The target was a beta/gamma crystallin 'Greek key' domain-containing protein from Aspergillus, of which the sequence used may represent a single domain.

Target sequence: MRFSLIALAVFAAASAAMKLSDVPGTEANPLELDSNYVVQWTYDENERDKPVWVALSHYDQGGYSECYLLSGQLRAGDGSFRIPTHPVSQPVTQVTGYRFRLHQTNQCVANPGIEDQTNQFRLRPYYPPTN

Starting design, a 72-residue minibinder: SNEAVFRKYFGGEAAELKEMYDQVKANQGVSEEDIEEMAESYAKRKVREEGLPPETVPTLKEALKAFFRRLQ

Modelled complex:
């Protein structure tokens, strides 16, 4: 029975069970972080209760990186997360190279365990409220 | 004057605005384009929060730009 390669393909498909929707931020229409954008994903029902965290991340080729946890603990089954109006307390000022990620933990580290990440998108610079 | 406008609308938050500017500067530097975006962001937010006429944004923006340029 020639199922070893088929079994591997089935496991590979299952390993991509959570999938974030593409983010539409472009040069002409950059994403505004404080616009209450809804981050959306699909999930496999067998992972419905798996914990996830939504993060905003940035990498560049100079090795410079940013990471912001936008949510508390969610479940894969939540399927979406609305970004709050005051999403981060620091300026977010790199204009390109941002992605949303679904983290497997509540940590912002250089190489977190993630379920998926989006396309790179353009972000309008964000400056938190004073006070 | 730009100073009078800044004092009227942002005087109570000048220290916080300076702290924000200094943080951006320390992280990546502050270009003139960054000053334009920063000033517009805070001007639009103030207009929205205070219920000011939208045509007030340019006046507040120029006051903020003058403030940030003095920090360069």
């Amino acid at each position: 029975m020639r199922f070893s390669l088929i079994a591997l393909a089935v496991f590979a498909a299952a390993s991509a069970a959570m999938k974030l929707s593409d983010v539409p931020g472009t040069e002409a229409n950059p994403l505004e972080l404080d616009s209450n954008y809804v981050v959306q994903w699909t999930y496999d029902e067998n992972e419905r209760d798996k914990p996830v965290w939504v993060a905003l991340s940035h990498y560049d080729q100079g090795g410079y990186s940013e990471c912001y946890l936008l949510s508390g603990q969610l479940r894969a089954g939540d399927g979406s997360f609305r970004i709050p109006t005051h999403p981060v307390s620091q300026p977010v000022t790199q204009v390109t190279g941002y992605r949303f990620r679904l983290h497997q933990t509540n940590q912002c580290v250089a190489n977190p365990g993630i379920e998926d990440q989006t396309n790179q998108f353009r972000l309008r610079p964000y400056y938190p409220p004073t006070n | 004057s730009n100073e009078a406008v800044f004092r009227k609308y942002f005087g109570g938050e000048a220290a916080e605005l300076k702290e924000m500017y200094d943080q951006v500067k320390a992280n990546q530097g502050v270009s003139e384009e960054d000053i334009e975006e920063m000033a517009e962001s805070y001007a639009k937010r103030k207009v929205r929060e205070e219920g000011l006429p939208p045509e007030t944004v340019p006046t507040l923006k120029e006051a903020l730009k003058a403030f940030f340029r003095r920090l360069q």

The site initially comprised two loop regions of the target, one containing P91 and T93, the other running from Y127 to the C-terminal N131. Together they presented proline and tyrosine rings for nonpolar packing, among polar side chains and backbone groups available for hydrogen bonding. The binder engaged them through helices 2 and 3 and the adjoining loops.

All structures and effects on binding described here were computed, not measured. Each candidate was built from, and compared with, the best design up to that point, called the parent. Replacements always refer to the binder.

## Candidate 1: M20F and R45V

Combining M20F with R45V gave a far poorer predicted binder. In the parent, M20 on helix 2 rested against target P91 and P128, while R45 on helix 3 lay against target P129 and hydrogen-bonded to the backbone of Y127. Valine cannot supply that side-chain bond, but the candidate could not be placed reliably, and either replacement may have been responsible.

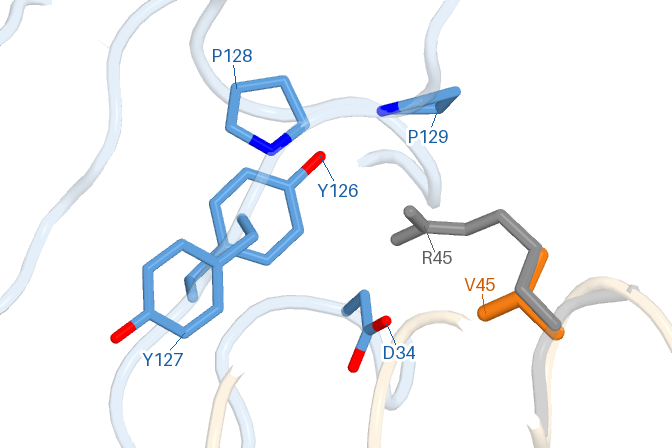
R45V, overlaid on the parent's pose near target Y127 and P129, with the old side chain gray, the new one orange and target residues blue. In every panel, a dashed line is a polar contact in that particular model; the text goes by what most predictions agree on, which may be fewer bonds.

## Candidate 2: R45E

R45E alone was predicted to impair binding. The binding geometry became uncertain, though the chemistry suggested a cause: glutamate is shorter than arginine, opposite in charge, and unable to donate a hydrogen bond to the backbone of target Y127.

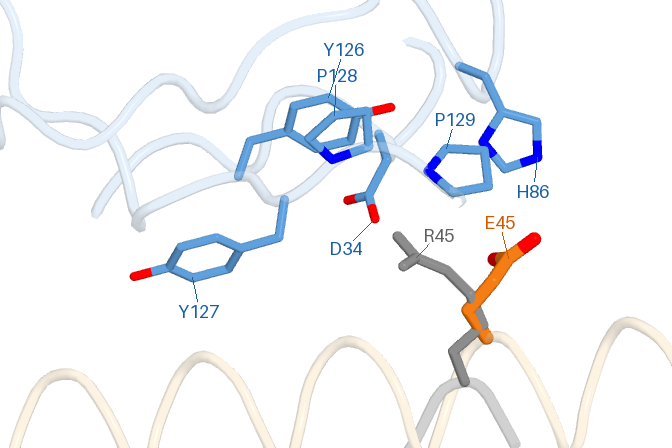
R45E beside target D34, H86 and Y126 to P129.

## Candidate 3: M20T

With M20T, the modelled interface improved. Methionine had contacted target P91 and P128, whereas threonine met target Y127, and binder S41 on helix 3 also came into contact with that tyrosine. The shorter side chain may have let the ring settle more closely between the two helices. M20T was carried forward.

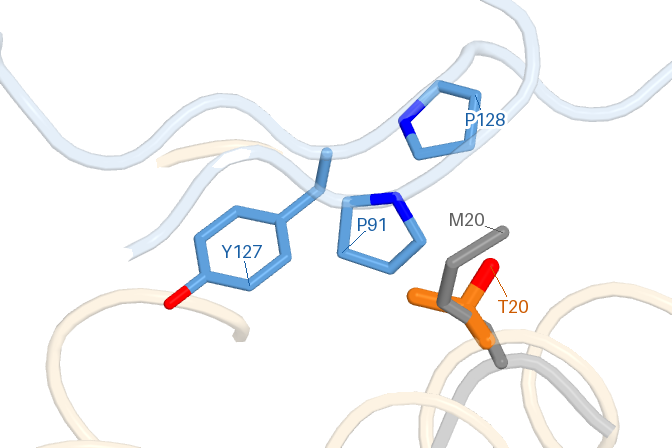
M20T among target P91, Y127 and P128.

## Candidate 4: E13Y and V24A

The candidate bearing E13Y and V24A was predicted to bind much more weakly. Binder E13, in a loop, had hydrogen-bonded to target T130, and V24 on helix 2 had touched both target P91 and Y127. No dependable arrangement emerged. Tyrosine may have disrupted the polar contact, or alanine may have left a gap between the rings.

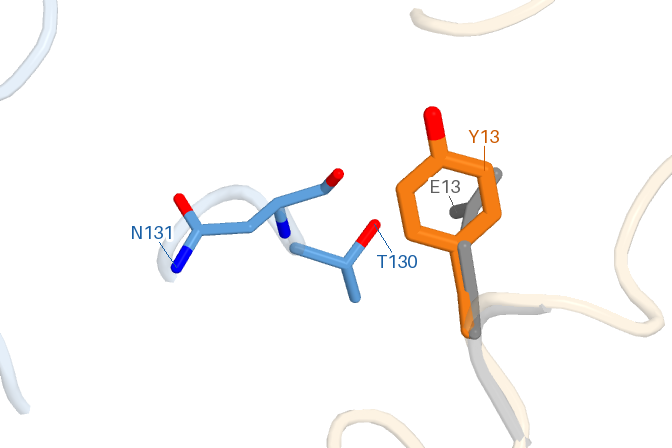
E13Y near target T130 and N131, superimposed on the parent's pose.

## Candidate 5: Q23L and Q28L

The modelled interface deteriorated sharply with Q23L and Q28L. Q23 on helix 2 had leaned on target P91, while the binder's loop residue Q28 had formed hydrogen bonds with target T93 and Q94. Leucine lacks the amide needed for those bonds, a plausible cost, although the complex was too uncertain to show which replacement mattered.

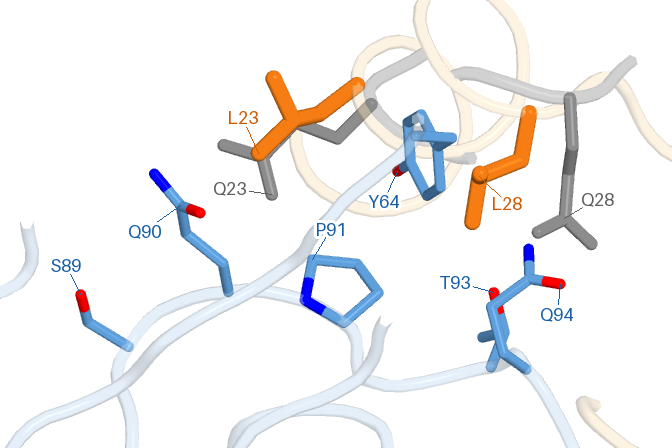
Q23L and Q28L on the parent's pose, with target P91, T93 and Q94.

## Candidate 6: S41I

S41I was predicted to impair binding severely. The parent's serine sat against target Y127, and with isoleucine the binder had no well-defined position. Isoleucine branches immediately beside the backbone, so its bulk may have been badly located for accommodating the tyrosine.

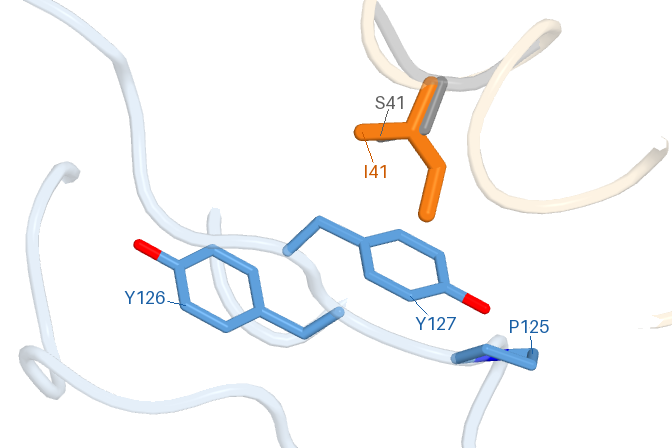
S41I overlaid on the parent's pose beside target P125, Y126 and Y127.

## Candidate 7: M38V

A much poorer predicted binder resulted from M38V. M38 on helix 3 had formed part of the surface around target Y127. The new contacts could not be established, but the shorter, branched valine may have been unable to follow the ring as flexible methionine did.

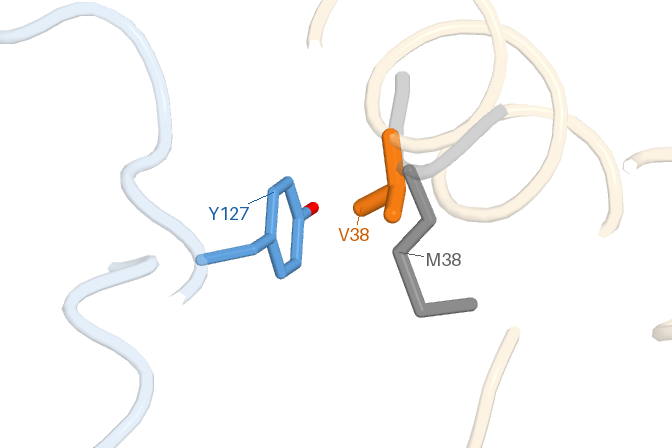
M38V and target Y127, shown on the parent's pose.

## Candidate 8: M38I

M38I was predicted to weaken binding greatly. Isoleucine is hydrophobic and close to methionine in volume, yet it gave no reliable complex. Taken with the valine result, this suggested that packing against target Y127 depended on methionine's reach or unbranched shape.

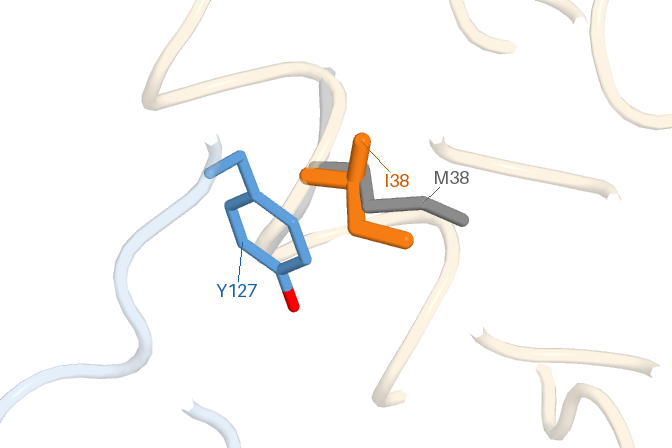
M38I superimposed on the parent's pose next to target Y127.

## Candidate 9: L17H and M38W

Introducing L17H with M38W caused the modelled interface to deteriorate markedly. L17 on helix 2 had contacted target T130, and binder M38 had contacted target Y127. Histidine added polarity to the first position, and tryptophan may have overfilled the second. With the binder's placement unresolved, these effects could not be separated.

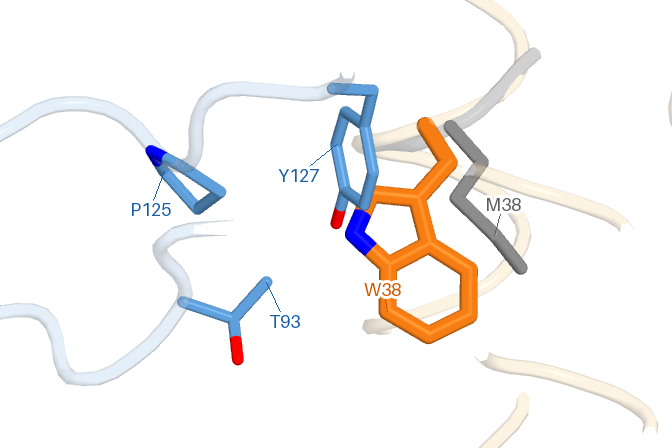
M38W on the parent's pose, among target T93, P125 and Y127.

## Candidate 10: T20A and R45Y

T20A together with R45Y produced a far poorer predicted binder. In the parent, T20 touched target Y127, and binder R45 formed a salt bridge with target D34 in addition to its contacts with Y127 and P129. The candidate adopted no trustworthy pose. Tyrosine could not replace arginine's positive charge, and alanine probably offered less packing surface than threonine.

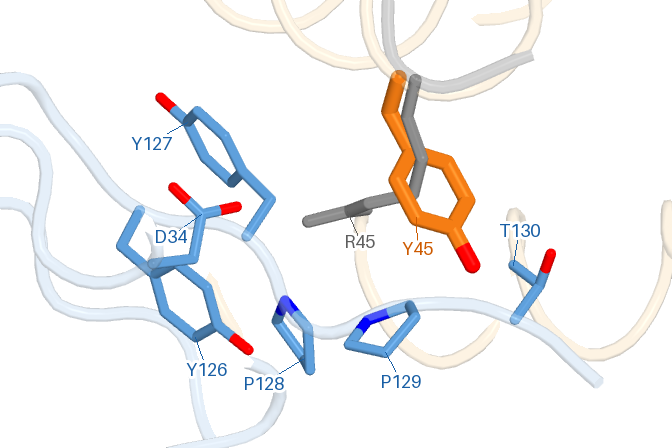
R45Y overlaid on the parent's pose near target D34 and Y126 to T130.

## Candidate 11: L17V and V24I

The pair L17V and V24I was predicted to impair binding strongly. Both replacements preserved hydrophobic character, but one shortened the side chain facing target T130 and the other enlarged the one between target P91 and Y127. Although no clear complex was available to inspect, the result suggested a strict shape requirement at one or both positions.

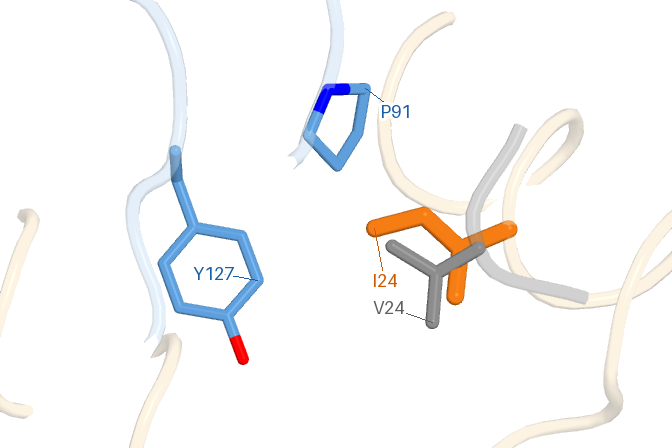
V24I with target P91 and Y127, laid onto the parent's pose.

## Candidate 12: L17V and E37R

With L17V and E37R, the design was predicted to bind far more weakly. E37 on helix 3 had lain against target Y127, and arginine both lengthened that side chain and reversed its charge. The resulting contacts were uncertain. Since candidate 11 also contained L17V, poorer packing against target T130 could have contributed to both outcomes.

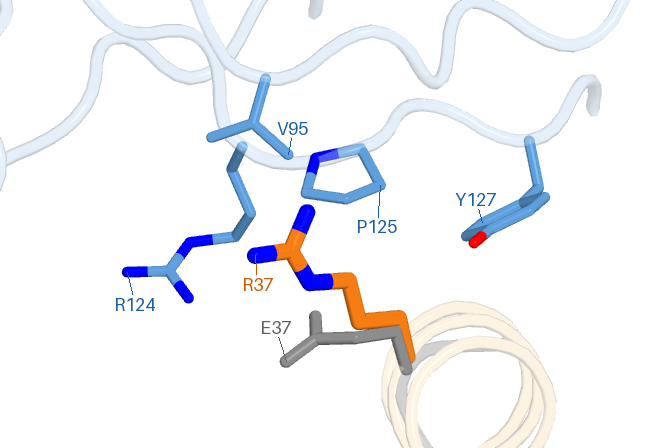
E37R on the parent's pose near target R124, P125 and Y127.

## Candidate 13: E37Q

The modelled interface deteriorated greatly with E37Q alone. Where glutamate had rested against target Y127, glutamine only grazed that residue and target P125. Looser packing may have contributed, but the contacts did not explain so large an effect from side chains of such similar shape.

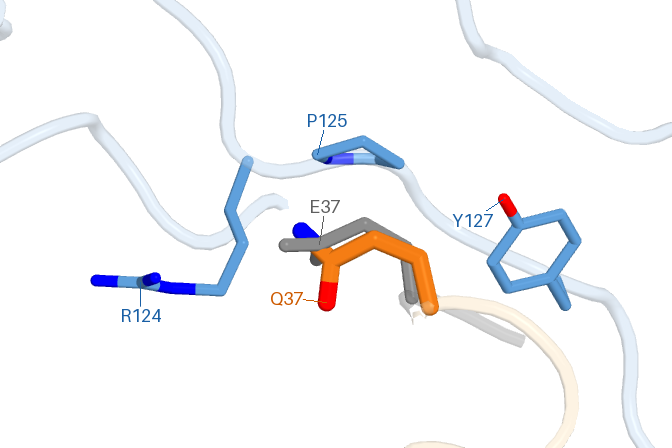
E37Q alongside target R124, P125 and Y127.

## Candidate 14: E16N and N27K

E16N and N27K, both on helix 2, gave a better predicted binder. Asparagine at position 16 retained the packing against target T130 and added a hydrogen bond to its backbone. Binder N27 had made no consistent contact, whereas the longer, positively charged lysine formed a salt bridge with target E66 and hydrogen bonds with target Y68 and the backbone of P91, extending the interface onto the target's strands. Binder E49 also gained a hydrogen bond to target N131. These added polar contacts probably explained the gain, though neither replacement was tested alone. Both entered the parent.

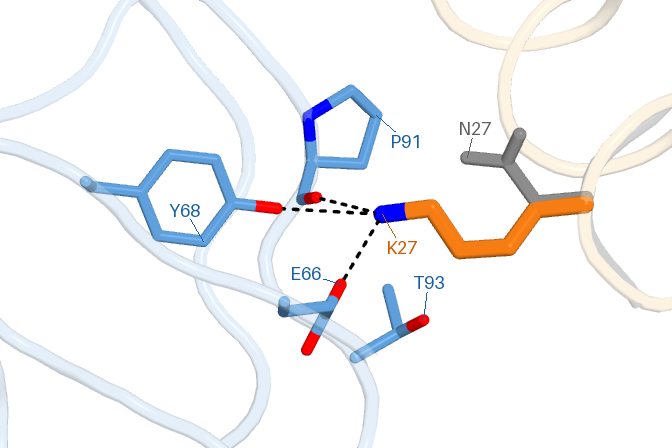
N27K with target E66, Y68, P91 and T93.

## Candidate 15: K46Q and E49L

Making K46Q and E49L on helix 3 was predicted to impair binding substantially. Binder K46 had no persistent partner on the target, while E49 had hydrogen-bonded to target N131. This made E49L the likelier cause, although the candidate yielded no reliable geometry to confirm it.

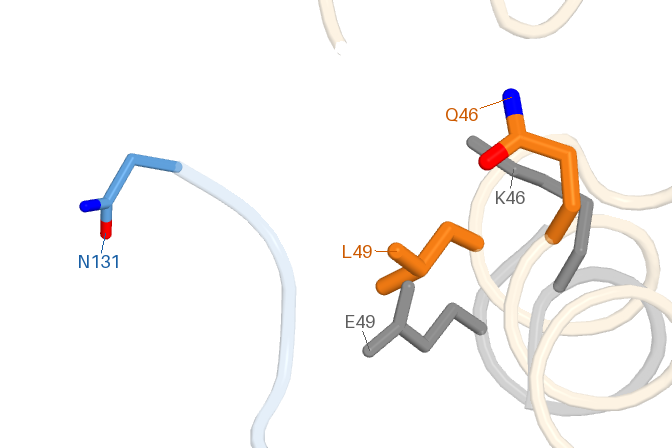
K46Q and E49L near target N131.

## Candidate 16: E49L

E49L by itself was a far poorer predicted binder. Its position on the target was again ill-defined, showing that this replacement sufficed without K46Q. Leucine's side chain cannot hydrogen-bond to target N131 and was presumably ill-suited to the polar end of the target chain.

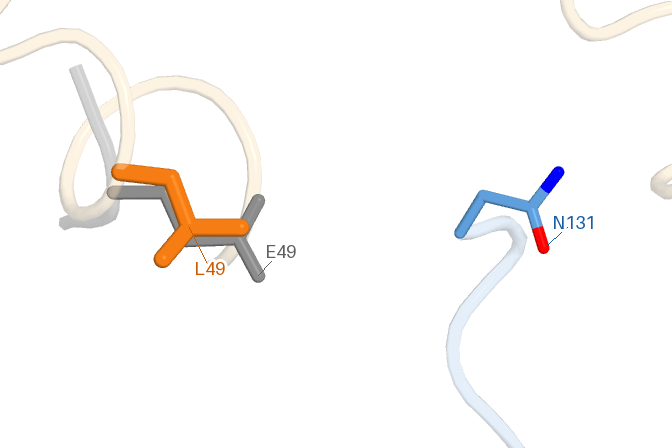
E49L beside target N131.

## Candidate 17: E13Q and R45I

E13Q combined with R45I was predicted to bind much more weakly. Binder Q13 kept the hydrogen bond to target T130, though not the packing. Binder R45 had bonded to the backbone of target Y127 and P128 and lain against P129, but isoleucine merely brushed Y127. Binder E37 also lost its contact with that tyrosine. The heavier losses at position 45 pointed to R45I without isolating it.

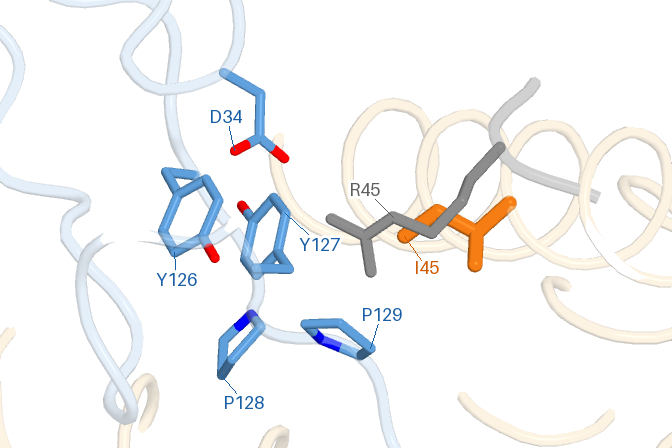
R45I with target D34 and Y126 to P129.

## Candidate 18: E37F and R45M

With E37F and R45M, the modelled interface deteriorated severely. Methionine retains much of arginine's length but cannot reproduce its hydrogen bonds to the backbone of target Y127 and P128. Phenylalanine may also have disturbed the contact between binder position 37 and target Y127. No credible placement was obtained to distinguish these possibilities.

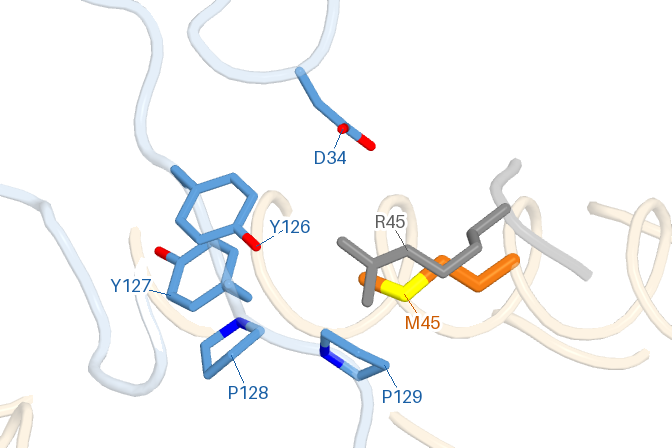
R45M near target D34, Y127, P128 and P129.

## Candidate 19: E37N and S41F

The candidate carrying E37N and S41F was predicted to bind more tightly. In the parent, both positions had contacted only target Y127. Asparagine now also met target P125, and phenylalanine spread across target D34, Y126 and Y127. Elsewhere, binder R48 gained a salt bridge with target D34, and binder K27 exchanged its hydrogen bond to target Y68 for one to T93.

A flat aromatic ring may have suited the two tyrosines in a way that branched isoleucine had not. The outcome also showed that a negative charge at position 37 was dispensable in this setting, despite the result for E37Q. Neither replacement could be credited separately, and both were kept.

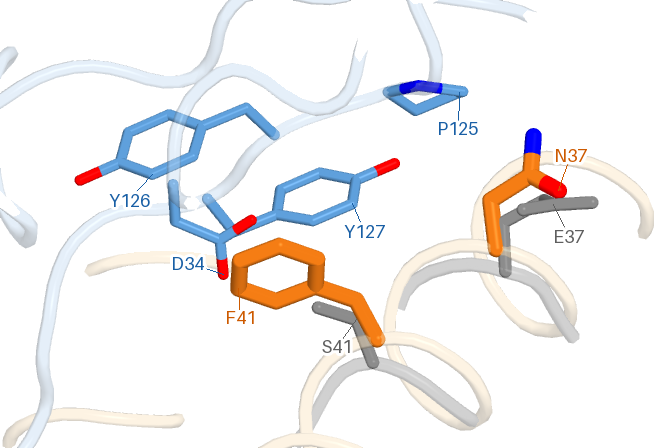
E37N and S41F with target D34, P125, Y126 and Y127.

## The resulting design and the target's preferences

Candidate 19 was the best design overall and a far better predicted binder than the start, from which it differed by E16N, M20T, N27K, E37N and S41F.

Final sequence: SNEAVFRKYFGGEAANLKETYDQVKAKQGVSEEDIENMAEFYAKRKVREEGLPPETVPTLKEALKAFFRRLQ

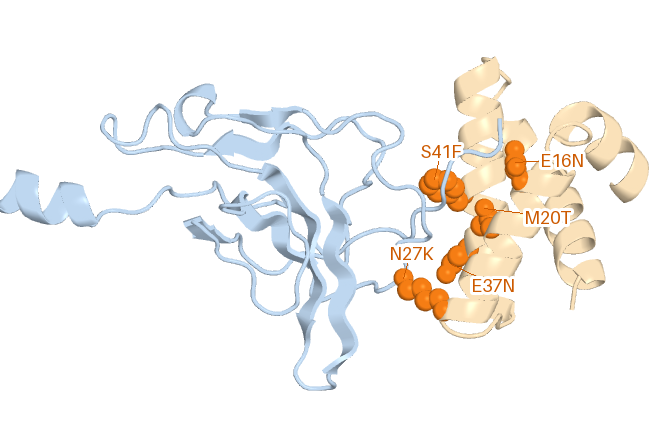
The whole final complex, with the target pale blue, the binder pale orange and side chains that differ from the start as orange spheres.

The predictions favored a closely fitted surface around target Y127, built from binder T20, V24, N37, M38, F41 and Y42, with Q23 and V24 covering target P91. Shape appeared to matter more than hydrophobicity alone. A small threonine was preferred at position 20, a flexible methionine at 38, and an aromatic ring at 41 when paired with asparagine at 37. Valine or isoleucine at 38, isoleucine at 41 and glutamine at 37 were each strongly disfavored. Changes at 17 and 24 also fared badly, although they were tried only in pairs.

Around this core, the predictions favored polar side chains matched to specific partners. Binder R45 and Y42 bonded to the backbone of the target's C-terminal loop, while binder E13, N16 and E49 held target T130 and N131, and binder Q28 engaged target T93. Positive charges at binder positions 27 and 48 complemented target E66 and D34, respectively. Every candidate that gave up R45 or E49 was a poorer predicted binder, so the predictions favored keeping these hydrogen-bonding residues and avoiding nonpolar replacements for them.